Working through a nanobody against a YlxR family protein, one variant at a time

The target is a YlxR family protein from Mesomycoplasma, possibly one domain of it. Its sequence is: MKNNKSYSRKCIFTGEILEIDKLLRFTKNKSNIVIFDKDKNLQGRGSYLKNDFEIVTKALDKKSFNRSFKMNISKENYEELRKEVILFYGKN

The binder is a nanobody, a single antibody domain that usually grips its target with three loops, CDR1 to CDR3. The starting sequence is: QVQLQESGGGLVQAGGSLRLSCAASGTIGKILLMGWYRQAPGKERELVASITRRGNTAYADSVKGRFTISRDNAKNTVYLQMNSLKPEDTAVYYCAVTPLDPDNSDDFNDYWGQGTQVTVSS

Both chains are numbered sequentially from their first residue. The structures and the outcomes alike are computed: each result is a predicted change in binding, and nobody has measured it.

The starting design sits against two parts of the target: a helical stretch around Phe53 to Lys58, and the C-terminal end from Arg82 to Asn92. In CDR1, binder Leu32 lies against target Ile86, Leu87 and Gly90, while Leu33 reaches Phe53 and Ile86. In CDR2, Thr52 packs against Phe53 and Tyr89, Arg54 against Asn92, Asn56 against Phe53, and Ala58 against Phe53, Glu54 and Thr57. The backbone of Tyr59 hydrogen-bonds to Glu54. Two framework residues add charge pairs: Asp61 with target Lys58, and Lys64 with target Glu54, although Lys64 also sits near Lys58, a like charge. In CDR3, Asp107 pairs with target Lys83, and Phe108 packs on Lys83, Ile86 and Leu87. This design is the first baseline. Each variant is compared with the baseline of the moment, and replaces it only if it is predicted to bind better.

Are R53Q and L100G tolerated together without loss of affinity? In the baseline, Arg53 in CDR2 lightly touches target Gly90 and Asn92, and Leu100 in CDR3 grazes Leu87. No, predicted affinity drops, and the baseline stays. Gln53 still brushes Gly90 but no longer Asn92, and Gly100 has no steady contact. Elsewhere, Thr52 loses Tyr89, Asp107 loses its salt bridge with Lys83, and Phe108 loses Ile86. Glycine has no side chain to offer Leu87, which may be part of the cost, but the two mutations can't be separated.

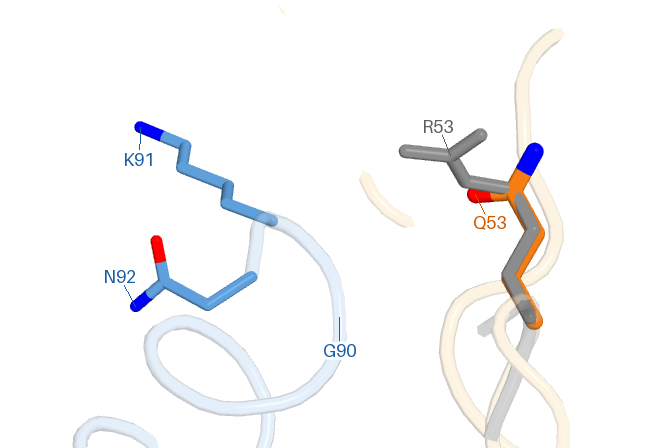
Close-up of R53Q, with the old side chain in gray, the new one in orange and target residues Gly90, Lys91 and Asn92 in blue. These views use one predicted model apiece and draw its polar contacts as dashes; a bond that most other predictions lack is treated as absent in the text.

What's the effect of R54T plus D106F on binding to the target? Arg54 in CDR2 packs on target Asn92, while Asp106 in CDR3 makes no steady contact. Negative, and strongly so by prediction; the baseline stays. The model can't place this variant reliably, so there are no new contacts to read. One plausible factor is that threonine is much shorter than arginine and carries no charge, leaving less to reach Asn92.

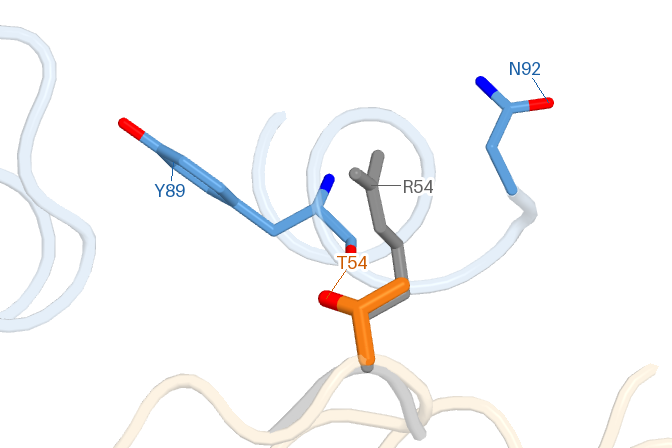
Close-up of R54T, with the variant laid onto the earlier design's pose, near target residues Tyr89 and Asn92.

I'm deciding whether to order the variant with T52Y and R54K. Does it bind the target better or worse than the baseline? Thr52 packs on target Phe53 and Tyr89, and Arg54, its near neighbor in CDR2, on Asn92. Worse; predicted binding falls a long way, and the baseline stays. Again the model settles on no dependable pose. Lysine keeps the positive charge at 54, so charge alone doesn't seem to rescue the pair. Tyrosine is far bulkier than threonine and may crowd the space beside Phe53.

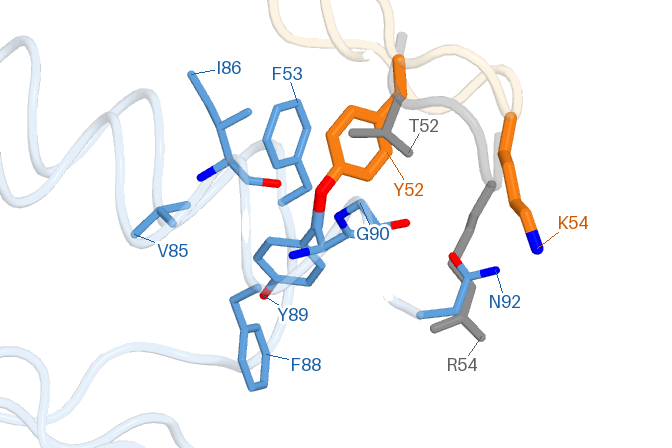
Close-up of T52Y and R54K, with target residues Phe53, Val85, Ile86, Phe88, Tyr89, Gly90 and Asn92.

Are T52V and D107S tolerated without loss of affinity? Thr52 packs on Phe53 and Tyr89 of the target, and Asp107 in CDR3 forms a salt bridge with Lys83. No, affinity is predicted to drop, so the baseline stays. Val52 keeps both of the old contacts. Ser107 holds Lys83 only through a backbone hydrogen bond, and Phe108 loses Leu87. The likelier cost is the lost negative charge opposite Lys83, since serine can't form a salt bridge.

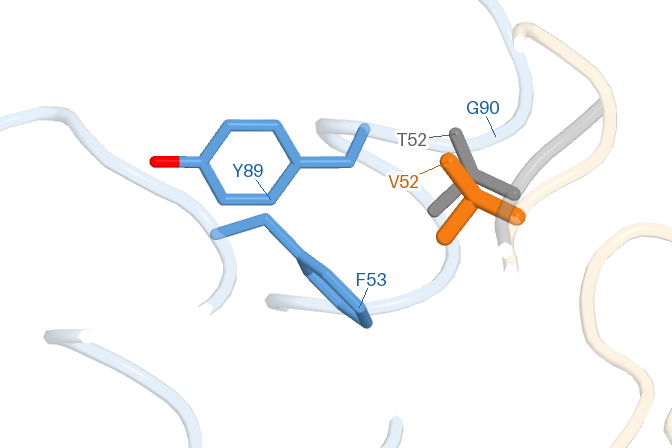
Close-up of T52V, with target residues Phe53, Tyr89 and Gly90.

What's the effect of T98V plus D106R on binding to the target? Both positions are in CDR3, and neither Thr98 nor Asp106 has a steady target contact. Positive, by prediction, and this variant becomes the baseline. Val98 now grazes Arg82, and Arg106 lightly touches Lys83 and Glu84. Lys64 also no longer sits close to the like charge of Lys58. An arginine near Glu84 places opposite charges together, which may help, though the contacts are light and the mutations came as a pair.

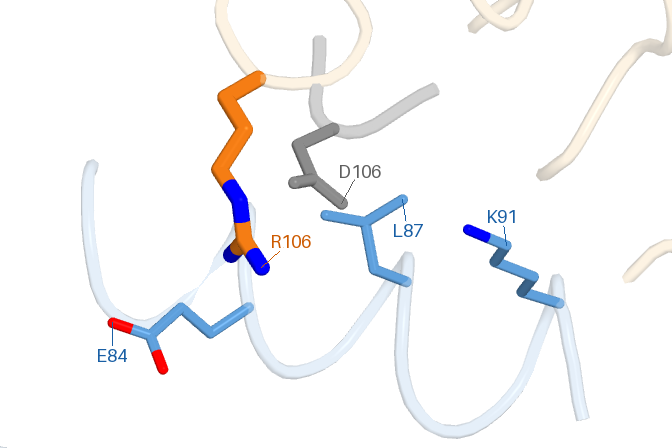
Close-up of D106R, with target residues Glu84, Leu87 and Lys91.

I'm deciding whether to order the variant with L33F, A58L, Y59N and R106K. Does it bind the target better or worse than the baseline? Leu33 packs on target Phe53 and Ile86, and Ala58 on Phe53, Glu54 and Thr57. Tyr59 hydrogen-bonds through its backbone to Glu54 and Lys58, and Arg106 touches Lys83 and Glu84. Worse, and by a wide margin in the prediction; the baseline stays. No reliable pose emerges. Leucine is much larger than alanine and may not fit where Ala58 lies close to three target residues, but any of the four mutations could contribute.

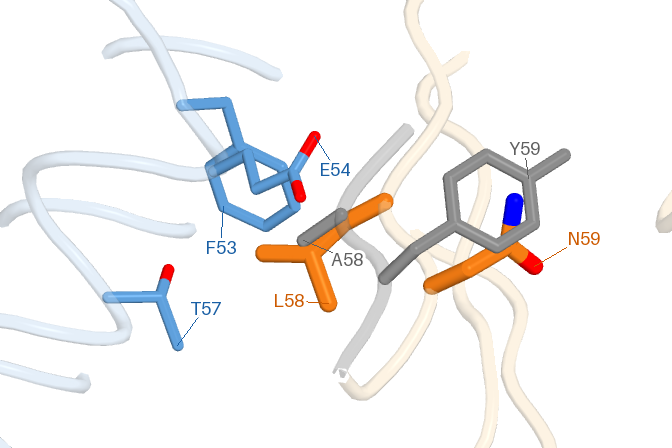
Close-up of A58L and Y59N, with target residues Phe53, Glu54 and Thr57.

Are L33N, S50G, S105K and D110L tolerated together without loss of affinity? Leu33 packs on target Phe53 and Ile86, Ser50 in CDR2 grazes Phe53, Ser105 in CDR3 grazes Leu87, and Asp110 forms a salt bridge with Arg82. No, much of the affinity is predicted to be lost, and the baseline stays. The model has no trustworthy placement for the variant. L33N puts a polar group against greasy neighbors and D110L gives up the charge facing Arg82, so either could plausibly hurt.

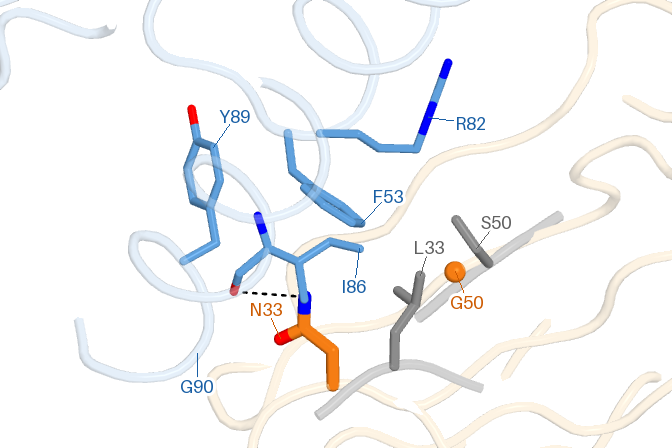
Close-up of L33N and S50G, with target residues Phe53, Arg82, Ile86, Tyr89 and Gly90.

What's the effect of A58G plus S105Q on binding to the target? Ala58 packs on target Phe53, Glu54 and Thr57, while Ser105 only grazes Leu87. Negative, with a large predicted drop; the baseline stays. The pose is again too uncertain to read. Glycine lacks alanine's methyl group, so it has less to pack with at a close-fitting spot, though S105Q may share the blame.

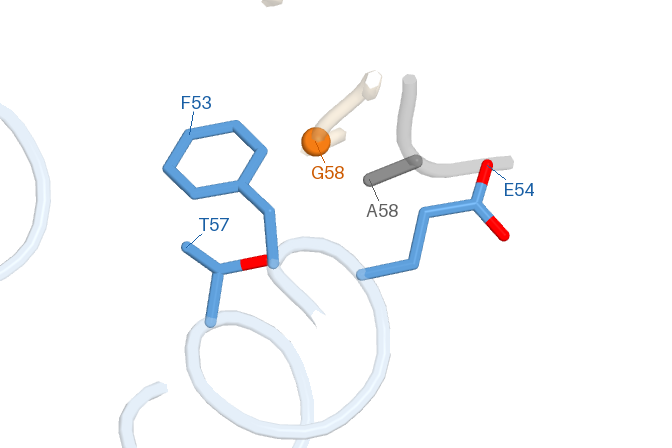
Close-up of A58G, with target residues Phe53, Glu54 and Thr57.

I'm deciding whether to order the variant with R53N and D101N. Does it bind the target better or worse than the baseline? Arg53 lightly touches target Gly90 and Lys91, and Asp101 in CDR3 has no steady contact. Better; binding is predicted to improve, and this variant becomes the baseline. The side chain of Asn53 hydrogen-bonds to the backbone of Gly90 and packs on that residue, while Asn101 still touches nothing steadily. The new hydrogen bond is the likeliest reason, and asparagine also takes a positive charge away from Lys91.

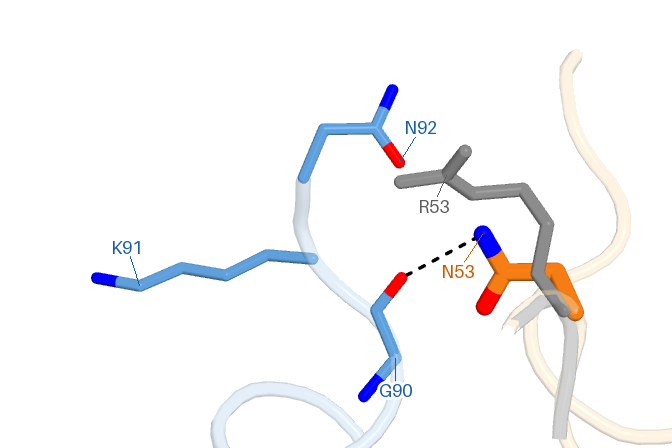
Close-up of R53N, with target residues Gly90, Lys91 and Asn92.

Are L33V, S50A, N56S and S105R tolerated without loss of affinity? Leu33 packs on target Phe53 and Ile86, Ser50 grazes Phe53, Asn56 packs on Phe53 and Tyr89, and Ser105 has no steady contact in this baseline. No, predicted affinity falls sharply, and the baseline stays. Val33 keeps Ile86 but loses Phe53, and Ser56 keeps Phe53 but loses Tyr89. Ala50 does pack on Phe53, and Arg105 grazes Leu87. Elsewhere, Arg54 loses Gly90 and Arg106 loses Glu84. Shorter side chains at 33 and 56 probably reach less of the target.

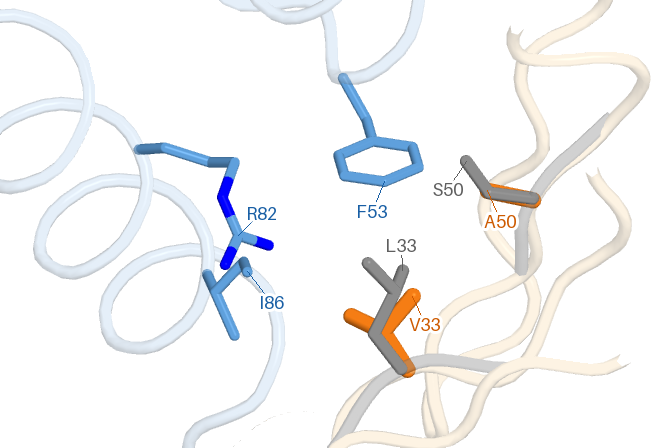
Close-up of L33V and S50A, with target residues Phe53, Arg82 and Ile86.

What's the effect of N53R, R54K, F108I and D110R on binding to the target? Asn53 hydrogen-bonds to the backbone of target Gly90 and packs there. Arg54 packs on Gly90 and hydrogen-bonds to the backbone of Lys91. Phe108 packs on Lys83 and Leu87, and Asp110 pairs with Arg82, though it lies near the like charge of Glu79. Negative, and heavily so in the prediction; the baseline stays. No dependable pose is available. D110R sets a positive charge against Arg82, a likely source of repulsion, but four mutations share the result.

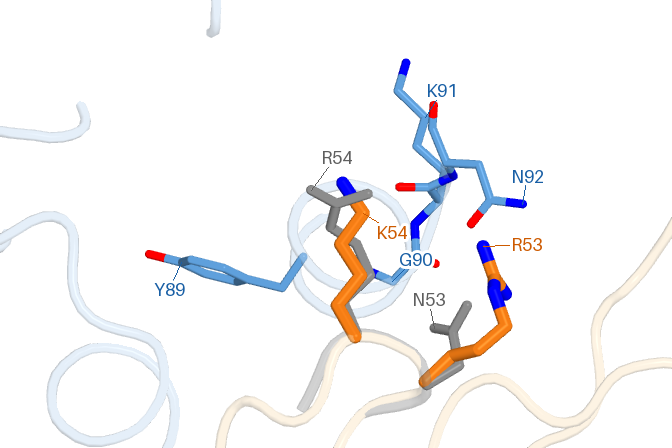
Close-up of N53R and R54K, with the variant laid onto the earlier design's pose, near target residues Tyr89, Gly90, Lys91 and Asn92.

I'm deciding whether to order the variant with L33I and L100I. Does it bind the target better or worse than the baseline? Leu33 packs on target Phe53 and Ile86, and Leu100 grazes Leu87. Worse; a large drop is predicted, and the baseline stays. Yet Ile33 keeps both of its contacts, and only the light touch from position 100 disappears. The contacts don't explain a fall of this size.

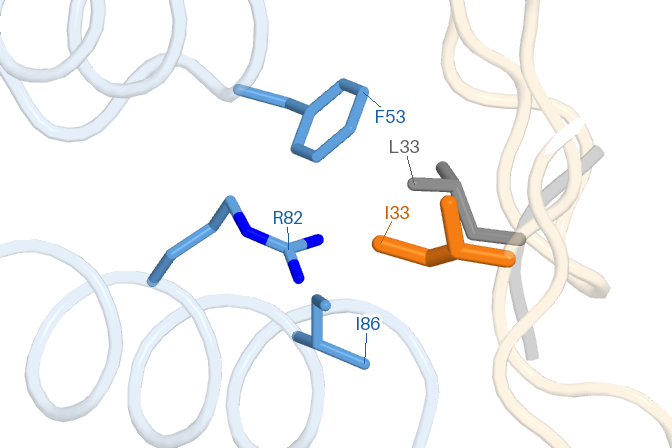
Close-up of L33I, with target residues Phe53, Arg82 and Ile86.

Are T52S and N56G tolerated without loss of affinity? Thr52 packs on target Phe53, and Asn56 on Phe53 and Tyr89. No, a large loss of affinity is predicted, and the baseline stays. The model finds no pose it can stand behind. Both mutations trim side chains that face Phe53, so reduced packing is a reasonable suspect.

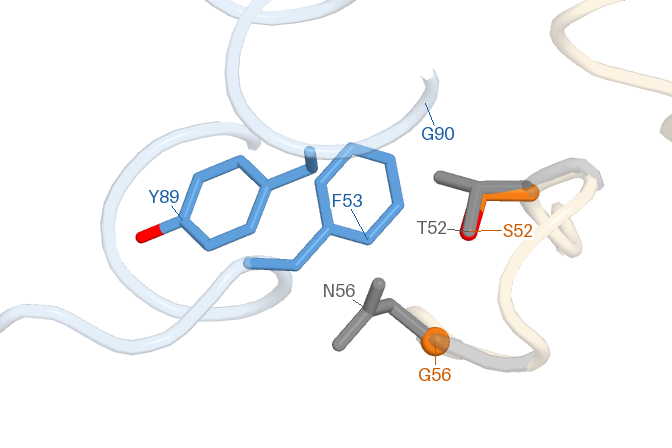
Close-up of T52S and N56G, with the variant laid onto the earlier design's pose, near target residues Phe53, Tyr89 and Gly90.

What's the effect of K30P, D103Y, F108V and D110E on binding to the target? Lys30 in CDR1 and Asp103 in CDR3 have no steady contacts. Phe108 packs on target Lys83 and Leu87, and Asp110 pairs with Arg82 while lying near Glu79. Positive, by prediction, and this variant becomes the baseline. Val108 keeps both contacts, and Glu110 keeps the salt bridge without the nearby clash of charge with Glu79. Tyr37 gains a hydrogen bond to Arg82, and the backbone of Ser105 gains one to Lys91, while Arg106 loses Glu84. Pro30 and Tyr103 still touch nothing steadily. The relief near Glu79 may help, but no single mutation can claim the gain.

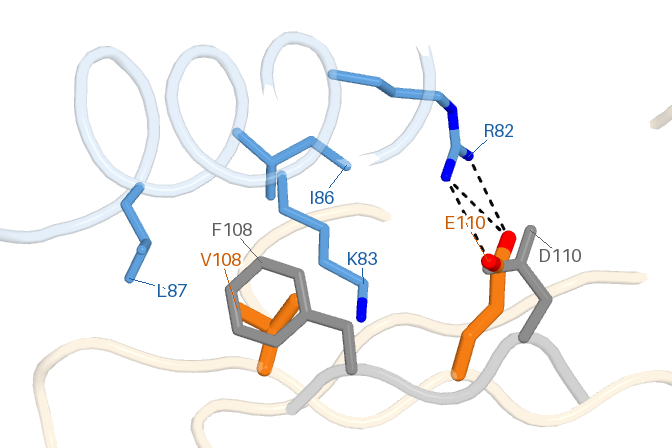
Close-up of F108V and D110E, with target residues Arg82, Lys83, Ile86 and Leu87.

I'm deciding whether to order the variant with L32Y, Y59H, R106M and E110W. Does it bind the target better or worse than the baseline? Leu32 packs on target Ile86, Leu87 and Gly90. Tyr59 hydrogen-bonds through its backbone to Glu54 and Lys58, Arg106 lightly touches Leu87 and Lys91, and Glu110 pairs with Arg82. Worse; predicted binding drops steeply, and the baseline stays. The variant has no reliable pose. Tryptophan carries no charge to pair with Arg82, which is one likely cost among several possible ones.

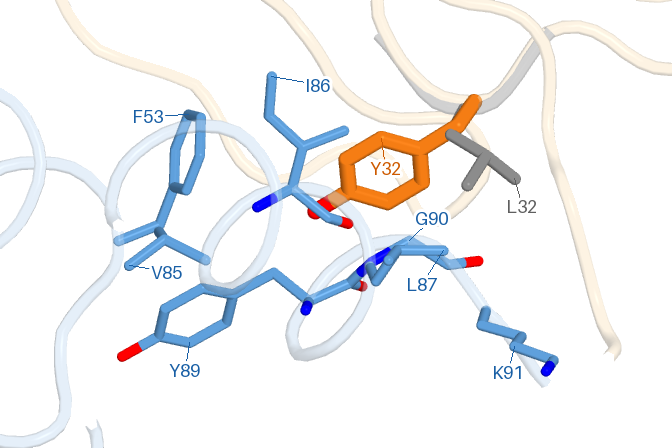
Close-up of L32Y, with the variant laid onto the earlier design's pose, near target residues Phe53, Val85, Ile86, Leu87, Tyr89, Gly90 and Lys91.

Are L32V, Y59F, S105T and R106G tolerated without loss of affinity? Leu32 packs on target Ile86, Leu87 and Gly90, and Tyr59 bonds through its backbone to Glu54 and Lys58. The backbone of Ser105 bonds to Lys91, and Arg106 lightly touches Leu87 and Lys91. No, affinity is predicted to fall far, and the baseline stays. Val32 only grazes Ile86 and Gly90, Thr105 trades its hydrogen bond for a light touch on Leu87, and Gly106 has no steady contact. Phe59 keeps both backbone bonds. Valine's smaller side chain probably covers less of the greasy patch.

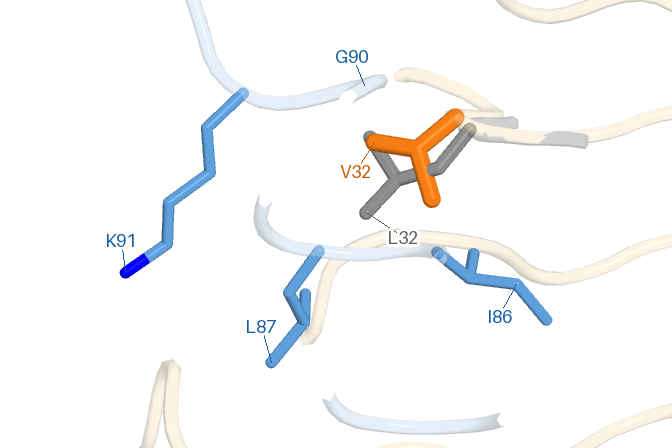
Close-up of L32V, with target residues Ile86, Leu87, Gly90 and Lys91.

That completes the set. The best design is the baseline that carries T98V, D106R, R53N, D101N, K30P, D103Y, F108V and D110E, and it is predicted to bind far better than the starting design. Its sequence is: QVQLQESGGGLVQAGGSLRLSCAASGTIGPILLMGWYRQAPGKERELVASITNRGNTAYADSVKGRFTISRDNAKNTVYLQMNSLKPEDTAVYYCAVVPLNPYNSRDVNEYWGQGTQVTVSS

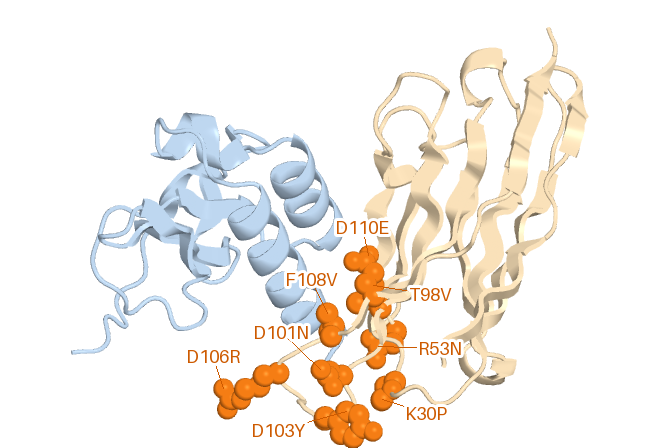
The whole final complex, with the target in pale blue, the binder in pale orange and the side chains that differ from the start as orange spheres.

So what does this target want from a binder? Every variant here combines mutations, so these lessons are what the predictions favor, not isolated proofs.

The greasy surface formed by target Phe53, Ile86 and Leu87 favors leucine at binder positions 32 and 33. Every variant that replaces either one fares far worse, even when isoleucine at 33 keeps the same contacts. Position 108 also faces this region, and valine serves there in the best design.

Near Phe53, CDR2 favors modest side chains: threonine at 52, asparagine at 56 and alanine at 58. Both larger and smaller replacements at 52 and 58 appear only in losing variants, as do the smaller ones at 56. Beside Gly90, asparagine at 53 is favored for its hydrogen bond, with arginine kept at 54, where neither lysine nor threonine appears in a winning variant.

Charge needs matching. Target Arg82 favors an acid at 110, with glutamate in the best design; leucine, arginine and tryptophan there all belong to losing variants. Asp61 opposite Lys58 and Lys64 opposite Glu54 stay in place throughout, so their value is untested. The backbone bonds from 59 and 105 depend on how the loops sit, which makes mutations there a risk even when the side chain seems idle.

The things to avoid, then, are polar groups against the greasy patch, bulk or bare glycine where CDR2 fits closely, and a positive charge facing Arg82.